Researcher: Which surface of the target does this antibody Fv cover?

Modeller: It covers mostly beta strands on small ribosomal subunit protein uS17 from Helicobacter acinonychis, where valines, leucines and phenylalanines lie among charged residues. All structures and binding effects here are computed predictions, not laboratory measurements.

Researcher: The target sequence is: MNTKEPHKRVVQGKVISKFAEKSAVILVERKVVHKKYRKIVKKFKKYTIHDQDNQVKVGDFVSAIECKPLSKTKSFTLKEILVVGV

The starting binder is: VH: QVQLQQSGPRLVRPSQTLSLTCAISGDFIDGEWYTWSWIRQSPSRGLEWLGRTDYRGRWYDDYAVSVKSRITVNPDTSRNQFTLQLNSVTPEDTALYYCARELRMFFDFGLMALYWGQGTLVTVSS VL: QSALTQPASVSGSPGQSITISCTGTSSDVGKLKHLSWYQQHPDKAPKVLLYEPAYRISGVSSRFSGSKSGNTASLTISGLQAEDQADYHCSSSDSDDRVVFGGGTKLTVL

Predicted structure:
Amino acid sequence: MNTKEPHKRVVQGKVISKFAEKSAVILVERKVVHKKYRKIVKKFKKYTIHDQDNQVKVGDFVSAIECKPLSKTKSFTLKEILVVGV
Amino acid sequence: QVQLQQSGPRLVRPSQTLSLTCAISGDFIDGEWYTWSWIRQSPSRGLEWLGRTDYRGRWYDDYAVSVKSRITVNPDTSRNQFTLQLNSVTPEDTALYYCARELRMFFDFGLMALYWGQGTLVTVSS
Amino acid sequence: QSALTQPASVSGSPGQSITISCTGTSSDVGKLKHLSWYQQHPDKAPKVLLYEPAYRISGVSSRFSGSKSGNTASLTISGLQAEDQADYHCSSSDSDDRVVFGGGTKLTVL
Repeated sequence: MNTKEPHKRVVQGKVISKFAEKSAVILVERKVVHKKYRKIVKKFKKYTIHDQDNQVKVGDFVSAIECKPLSKTKSFTLKEILVVGV
Repeated sequence: QVQLQQSGPRLVRPSQTLSLTCAISGDFIDGEWYTWSWIRQSPSRGLEWLGRTDYRGRWYDDYAVSVKSRITVNPDTSRNQFTLQLNSVTPEDTALYYCARELRMFFDFGLMALYWGQGTLVTVSS
Repeated sequence: QSALTQPASVSGSPGQSITISCTGTSSDVGKLKHLSWYQQHPDKAPKVLLYEPAYRISGVSSRFSGSKSGNTASLTISGLQAEDQADYHCSSSDSDDRVVFGGGTKLTVL
């Protein structure tokens, strides 16, 4: 029997805002090779994540995993706090 | 949650290939943010980082200079595992072998081993 | 000869502060790029405590702190406790981002 679950997307980044209960905004950085210049460049994206137990603080480095949408802007939930006070 | 489960033989004869497997649960080996490494420890040499592999659209690897000519780290996405192959072993390769997941930090790609396998003591002798 | 030099052993009494050094001995490793500290109790895998040089891993006591200056990094443990008795390893990256470990320091709590 083949039981293979789809990969849930994981993102990781720095918590930059805690504007509401059970919510946090993380800044996610990726290093990509720019095709035209053949150089490593940084790209950034903000994600709003669910923090059920209000565990994270601004400055923490965390990972979040894709989940069933909890609101219009939240489709990721806290997976792990990796580093405190980054 | 994230677990690294090691398997492989505990005794290898000199000149043979040492092969160890690290199976991952709670995460995916081709996850964008993860680097997978092998580290060994012996009383005489302490901790030695051997090499790593990571997926960024394709597999990249990097190996310690001391073993670069003999080592291969092989990912297997279908089984969600990665293997260590160390060729032409000698008794000096006797050590406790660990697999690990290395964390990449924001703005600075430092690599630190946040999750470790349970360790496999490999003895190389006749 | 290790590219990262640590004292072989240090000791302290409960409640005291102790410091473990890690010195890069080559131009390649002497910048202490990606400096990390690991704690290892007997028969256990190492556990990362600090990264570069002051970021503390989630769940690690604030009694553990780090600094670096020049080619030397320091791990300081304040309020020493019996459970702190362990081996401590530093690690750094060389210029090609390959990882190097120090020789390790055995901490004895008296």

Numbering is sequential along each chain. H: and L: mark the binder's heavy and light chains, and target residues have no prefix. Each trial is built on, and compared with, the best design so far, the incumbent.

Is the binder worse with tryptophan in place of H:Glu32, arginine in place of H:Phe106 and glutamine in place of H:Tyr115?

Modeller: Yes, predicted binding is worse. In CDR-H3, H:Phe106 rests against Glu29, Phe44 and Phe61, and H:Tyr115 hydrogen-bonds to Glu80, while H:Glu32 in CDR-H1 has no stable partner. The variant cannot be placed reliably. Charge may suit the aromatic patch poorly, but no mutation is isolated.

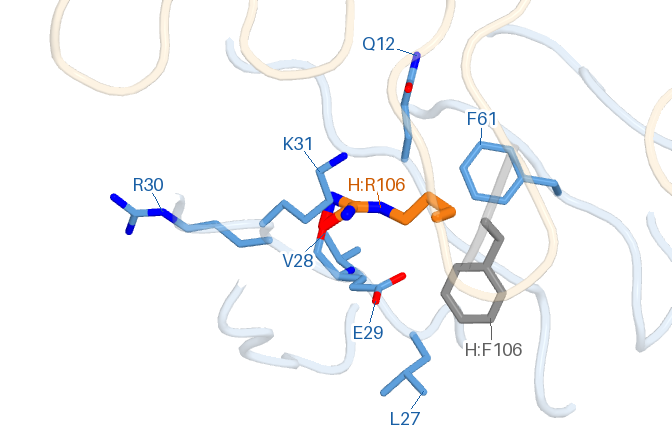
Arginine (orange) in place of H:Phe106 (gray), with target residues including Glu29 and Phe61 (blue). Dashes in these pictures mark polar contacts in a single prediction; the discussion ignores those that don't recur across predictions.

Researcher: True or false: tyrosine in place of H:Phe28 changes binding very little.

Modeller: False; modelled binding improves, making this the incumbent. Both CDR-H1 rings lie against His7, so that contact doesn't explain the gain. Elsewhere, H:Glu32 meets Arg30 and H:Phe106 leaves Glu29.

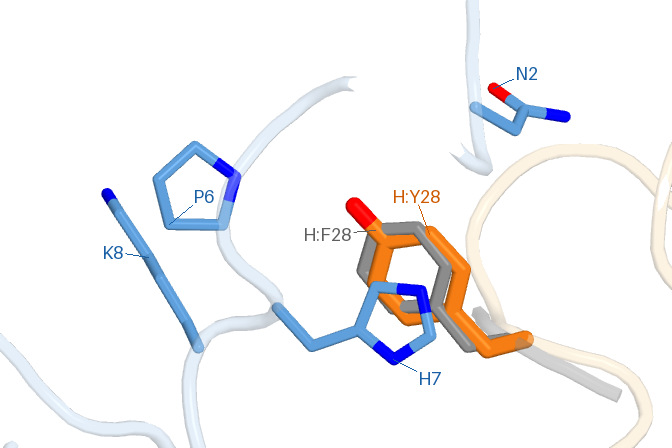
Tyrosine in place of H:Phe28, with Pro6, His7 and Lys8.

Researcher: Does it bind less or more avidly with serine in place of H:Tyr28, asparagine in place of L:Asp96 and phenylalanine in place of L:Val99?

Modeller: Less avidly, by prediction. H:Tyr28 touches His7 in the incumbent, whereas neither CDR-L3 residue has a consistent contact. The variant has no dependable pose, leaving the cause open.

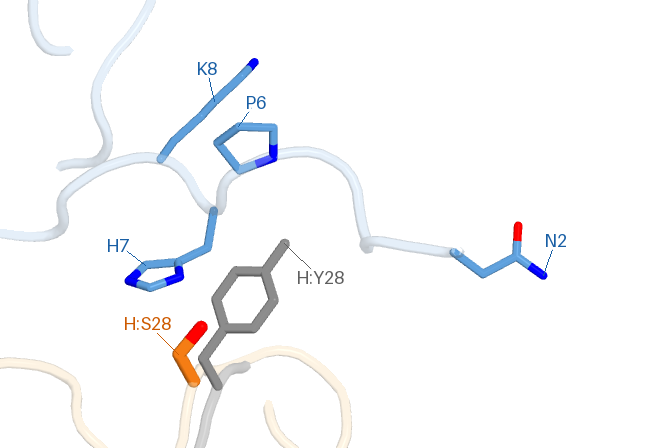
Serine in place of H:Tyr28, with Pro6, His7 and Lys8.

Researcher: Would phenylalanine in place of L:Ile57 mature affinity?

Modeller: No, predicted affinity stays flat. This CDR-L2 isoleucine grazes Leu82 and Val83. The ring sits more fully on Val83, without evident benefit, so isoleucine stays.

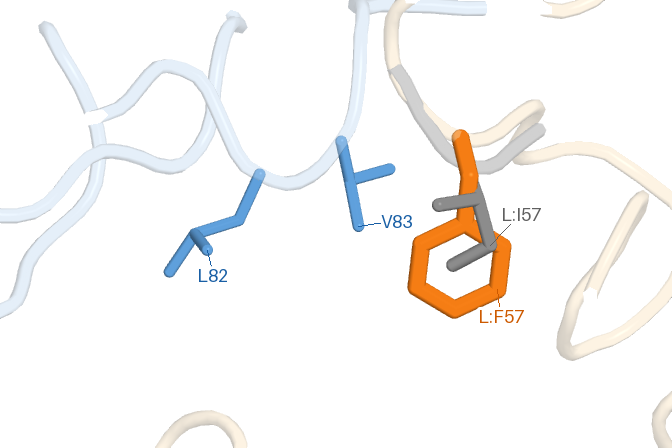
Phenylalanine in place of L:Ile57, with Leu82 and Val83.

Researcher: What follows from phenylalanine in place of each of H:Tyr28, H:Trp33 and H:Leu114?

Modeller: Computed binding strengthens, and all three carry forward. H:Phe28 keeps His7. In CDR-H1, H:Phe33 gives up tryptophan's packing and backbone hydrogen bond with Val10 but retains Val11, Gln12, Val28 and Arg30. In CDR-H3, H:Phe114 presses on Leu82, which leucine only brushes.

The pose shifts, H:Glu32 forms a salt bridge with Arg9, and H:Arg101 no longer sits near the like-charged Lys79. Better packing and charge pairing may both help, though no single mutation can take credit.

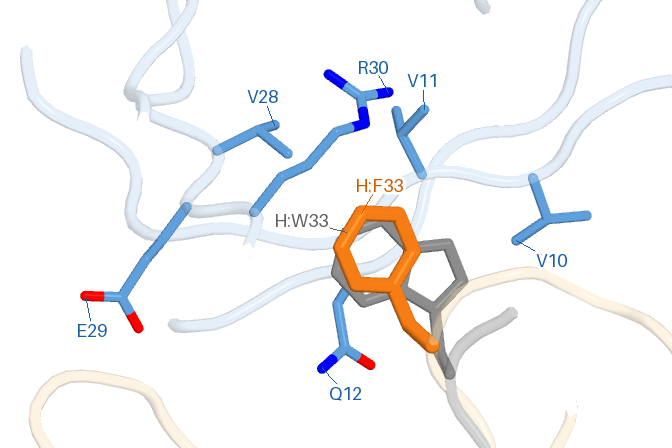
Phenylalanine in place of H:Trp33, with Val10, Val11, Gln12, Val28 and Arg30.

Researcher: Is the binder worse with glycine in place of L:Tyr51?

Modeller: No, it is predicted to bind better and becomes the incumbent. This framework position loses its Val83 contact, but in CDR-L2, L:Tyr55 picks up Val83, L:Arg56 pairs backbones with Val84, and L:Ser58 hydrogen-bonds to the Ile81 backbone. Removing the ring perhaps lets the loop settle against that strand.

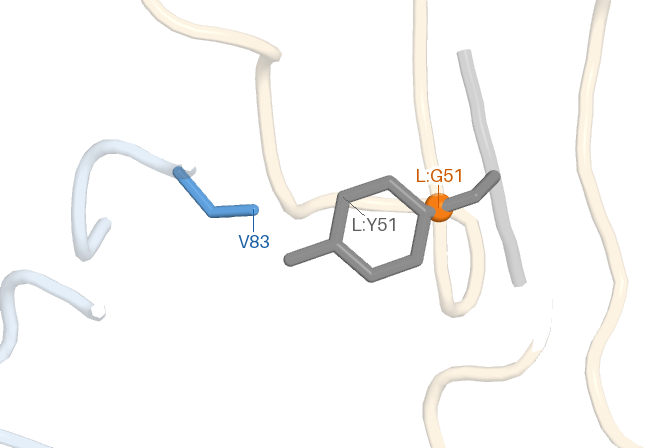
Glycine in place of L:Tyr51, with Val83.

Researcher: True or false: asparagine in place of H:Phe33 makes little difference.

Modeller: False; predicted binding deteriorates. The ring's contacts with Val11, Gln12, Val28 and Arg30 vanish, as does a backbone hydrogen bond between H:Arg104 and Gln12. Asparagine is probably too small and polar for this patch.

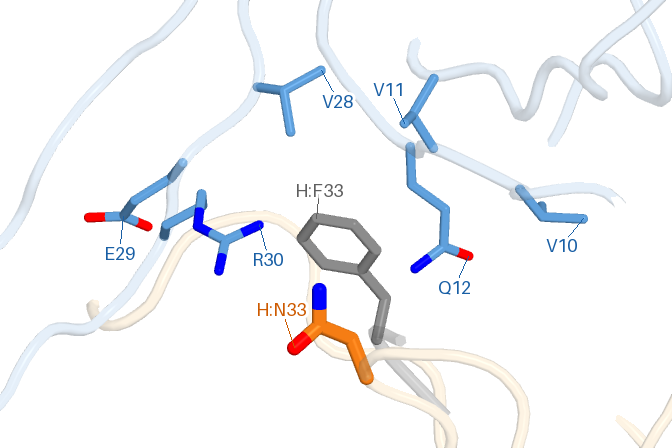
Asparagine in place of H:Phe33, with Val11, Gln12, Val28 and Arg30.

Researcher: Is binding less or more avid with tryptophan in place of H:Phe33, tyrosine in place of H:Phe107 and valine in place of L:Arg56?

Modeller: Far less avid, as modelled. Tryptophan regains Val10, and valine keeps the backbone bond to Val84. In CDR-H3, H:Tyr107 leans on Glu29 but lacks phenylalanine's backbone hydrogen bond to it and its Lys31 contact. The pose shifts, returning H:Arg101 near Lys79 and breaking the bond between H:Arg104 and Gln12. This trial cannot separate the three mutations.

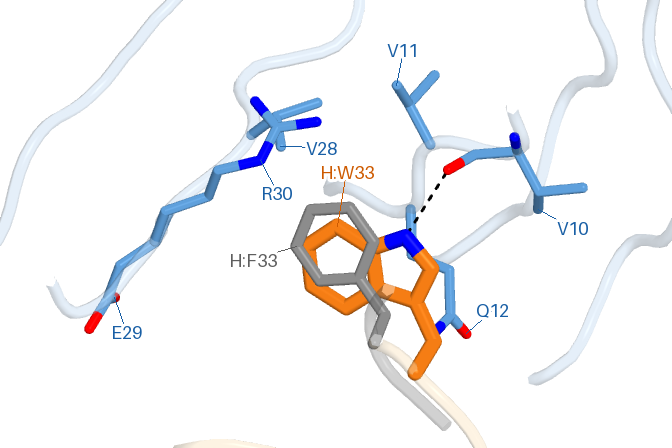
Tryptophan in place of H:Phe33, with Val10, Val11, Gln12, Val28 and Arg30.

Researcher: Would asparagine in place of H:Arg56 count as affinity-maturing?

Modeller: No, computed affinity is about level, and the incumbent stands. Either CDR-H2 residue only skims Lys31, suggesting a peripheral position. H:Tyr34 loses its Val10 contact without apparent cost.

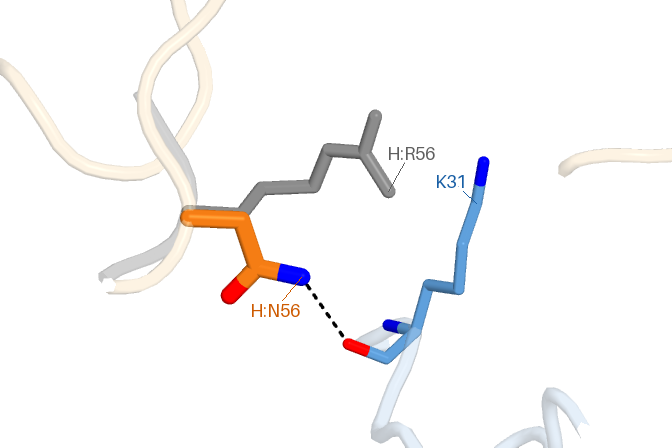
Asparagine in place of H:Arg56, with Lys31.

Researcher: What consequence does serine in place of H:Phe28 have?

Modeller: Essentially none for predicted binding, so phenylalanine stays. A hydrogen bond to His7 replaces ring packing and may compensate for it. Meanwhile H:Phe107 gains Lys42 and L:Tyr55 loses Val83.

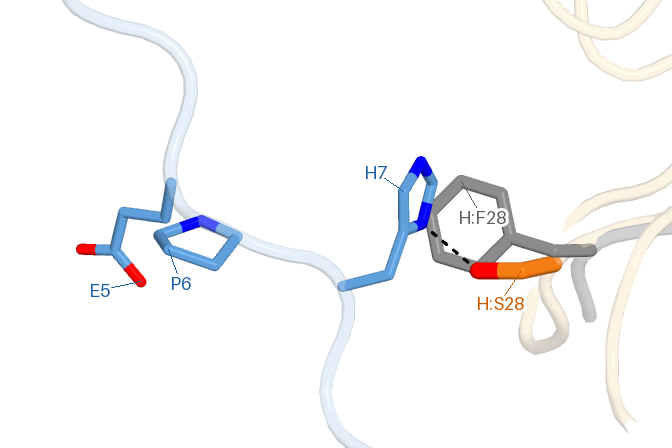
Serine in place of H:Phe28, with Glu5, Pro6 and His7.

Researcher: Does leucine in place of L:Arg56 make a worse binder?

Modeller: No, expected binding is about the same, and arginine is retained. The bond to Val84 joins two backbones and survives, which probably explains the tolerance.

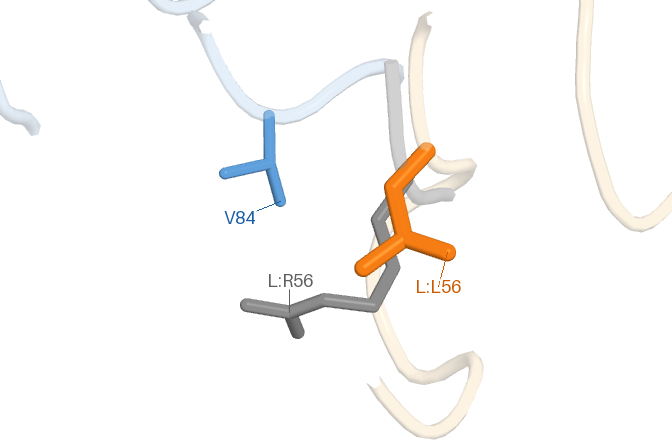
Leucine in place of L:Arg56, with Val84.

Researcher: True or false: aspartate in place of H:Glu32 hardly alters binding.

Modeller: False; modelled binding worsens. Glutamate forms salt bridges with Arg9 and Arg30 and lies along the latter. Aspartate keeps only the Arg30 bridge, and H:Tyr34 loses Val10. Being one methylene shorter, it plausibly cannot reach both arginines.

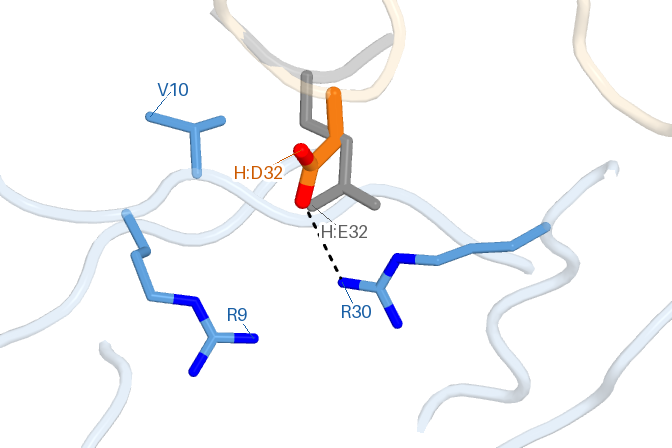
Aspartate in place of H:Glu32, with Arg9, Val10 and Arg30.

Researcher: Does aspartate in place of H:Tyr34 make binding less or more avid?

Modeller: Less avid, in the prediction. This CDR-H1 tyrosine covers Val10, whereas aspartate scarcely reaches Gln12. Since an earlier trial loses the Val10 contact harmlessly, the cost may come from putting charge beside a nonpolar surface.

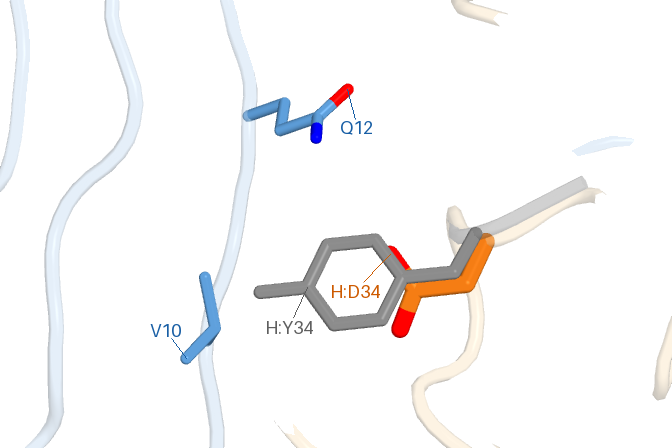
Aspartate in place of H:Tyr34, with Val10 and Gln12.

Researcher: Would valine in place of H:Phe33, phenylalanine in place of L:Tyr55 and aspartate in place of L:Arg56 mature affinity?

Modeller: No, they erode predicted affinity severely. In the incumbent, these positions hold the Val11 and Val28 patch, Val83 and Val86, and the Val84 backbone, respectively. No trustworthy pose emerges for the variant. A cost from losing the H:Phe33 ring would fit the asparagine result, but the other mutations may contribute.

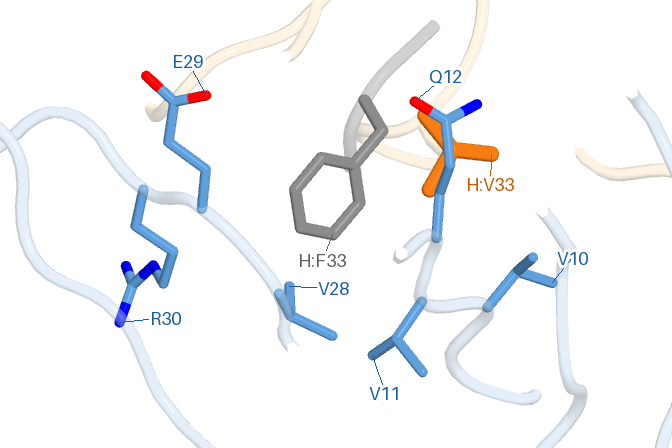
Valine in place of H:Phe33, with Val11, Gln12, Val28 and Arg30.

Researcher: What does leucine in place of H:Met112 do to binding?

Modeller: Computed binding weakens. Neither residue at this CDR-H3 position touches the target consistently, so the contacts offer no explanation.

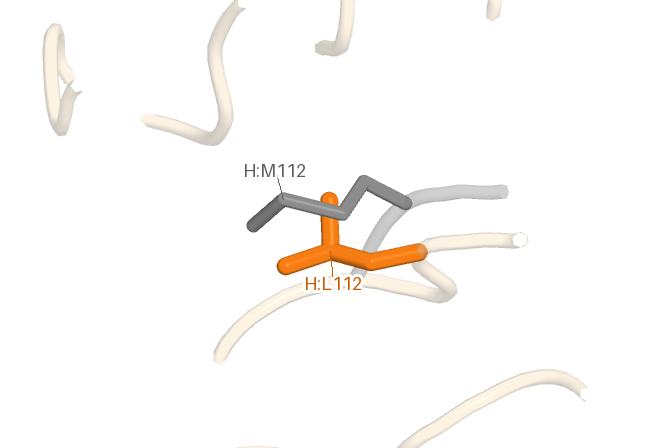
Leucine in place of H:Met112, with no target residue near enough to show.

Researcher: Is the binder worse with tyrosine in place of H:Phe106?

Modeller: Yes, it is predicted to bind worse. Phenylalanine nestles among Lys14, Glu29, Phe44 and Phe61, while tyrosine keeps only Phe61. H:Phe109 gains Phe61, but H:Tyr34 loses Val10, H:Met105 loses Val83, and the salt bridge between H:Asp108 and Lys42 breaks. The hydroxyl may fit poorly and displace the loop.

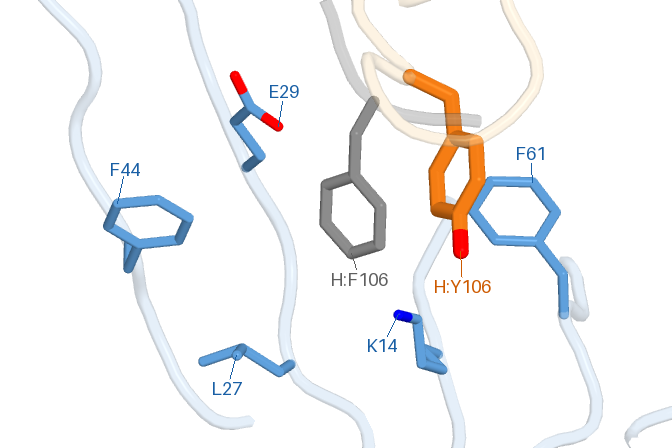
Tyrosine in place of H:Phe106, with Lys14, Glu29, Phe44 and Phe61.

Researcher: Which design is best overall?

Modeller: The one with phenylalanine in place of both H:Trp33 and H:Leu114, and glycine in place of L:Tyr51; H:Phe28 matches the start again. Its predicted binding is far better than the starting binder's, with moderate confidence in the interface.

Its sequence is: VH: QVQLQQSGPRLVRPSQTLSLTCAISGDFIDGEFYTWSWIRQSPSRGLEWLGRTDYRGRWYDDYAVSVKSRITVNPDTSRNQFTLQLNSVTPEDTALYYCARELRMFFDFGLMAFYWGQGTLVTVSS VL: QSALTQPASVSGSPGQSITISCTGTSSDVGKLKHLSWYQQHPDKAPKVLLGEPAYRISGVSSRFSGSKSGNTASLTISGLQAEDQADYHCSSSDSDDRVVFGGGTKLTVL

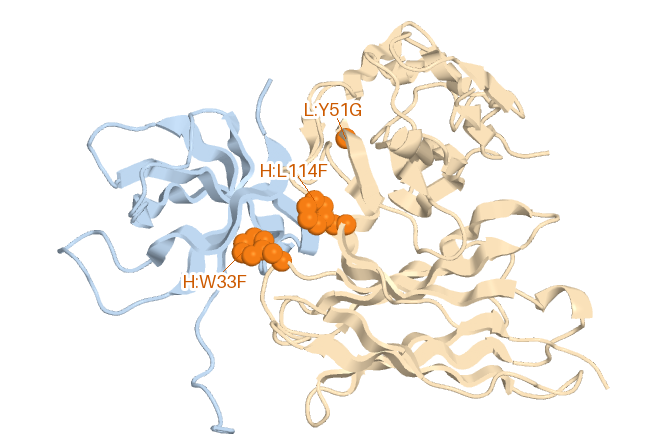
The final complex, with the target pale blue, the binder pale orange and side chains differing from the start as orange spheres.

Researcher: What does this target want from a binder?

Modeller: The predictions favor nonpolar packing on its strands: H:Phe33 against Val11 and Val28, H:Tyr34 on Val10, H:Phe106 against Phe44 and Phe61, and H:Leu103, H:Met105 and H:Phe114 across Phe61, Leu82 and Val83. Acidic residues meet the surrounding positive charges, with H:Glu32 long enough for Arg9 and Arg30, H:Asp27 at Lys79 and H:Asp108 at Lys42, while H:Tyr115 hydrogen-bonds to Glu80.

They also favor CDR-L2 pairing its backbone with Leu82 and Val84, apparently helped by the small L:Gly51, and they favor keeping H:Met112. They disfavor small polar replacements for H:Phe33 or H:Tyr34, a shorter acid in place of H:Glu32, a hydroxyl on H:Phe106 and, more tentatively, poses that bring H:Arg101 close to Lys79.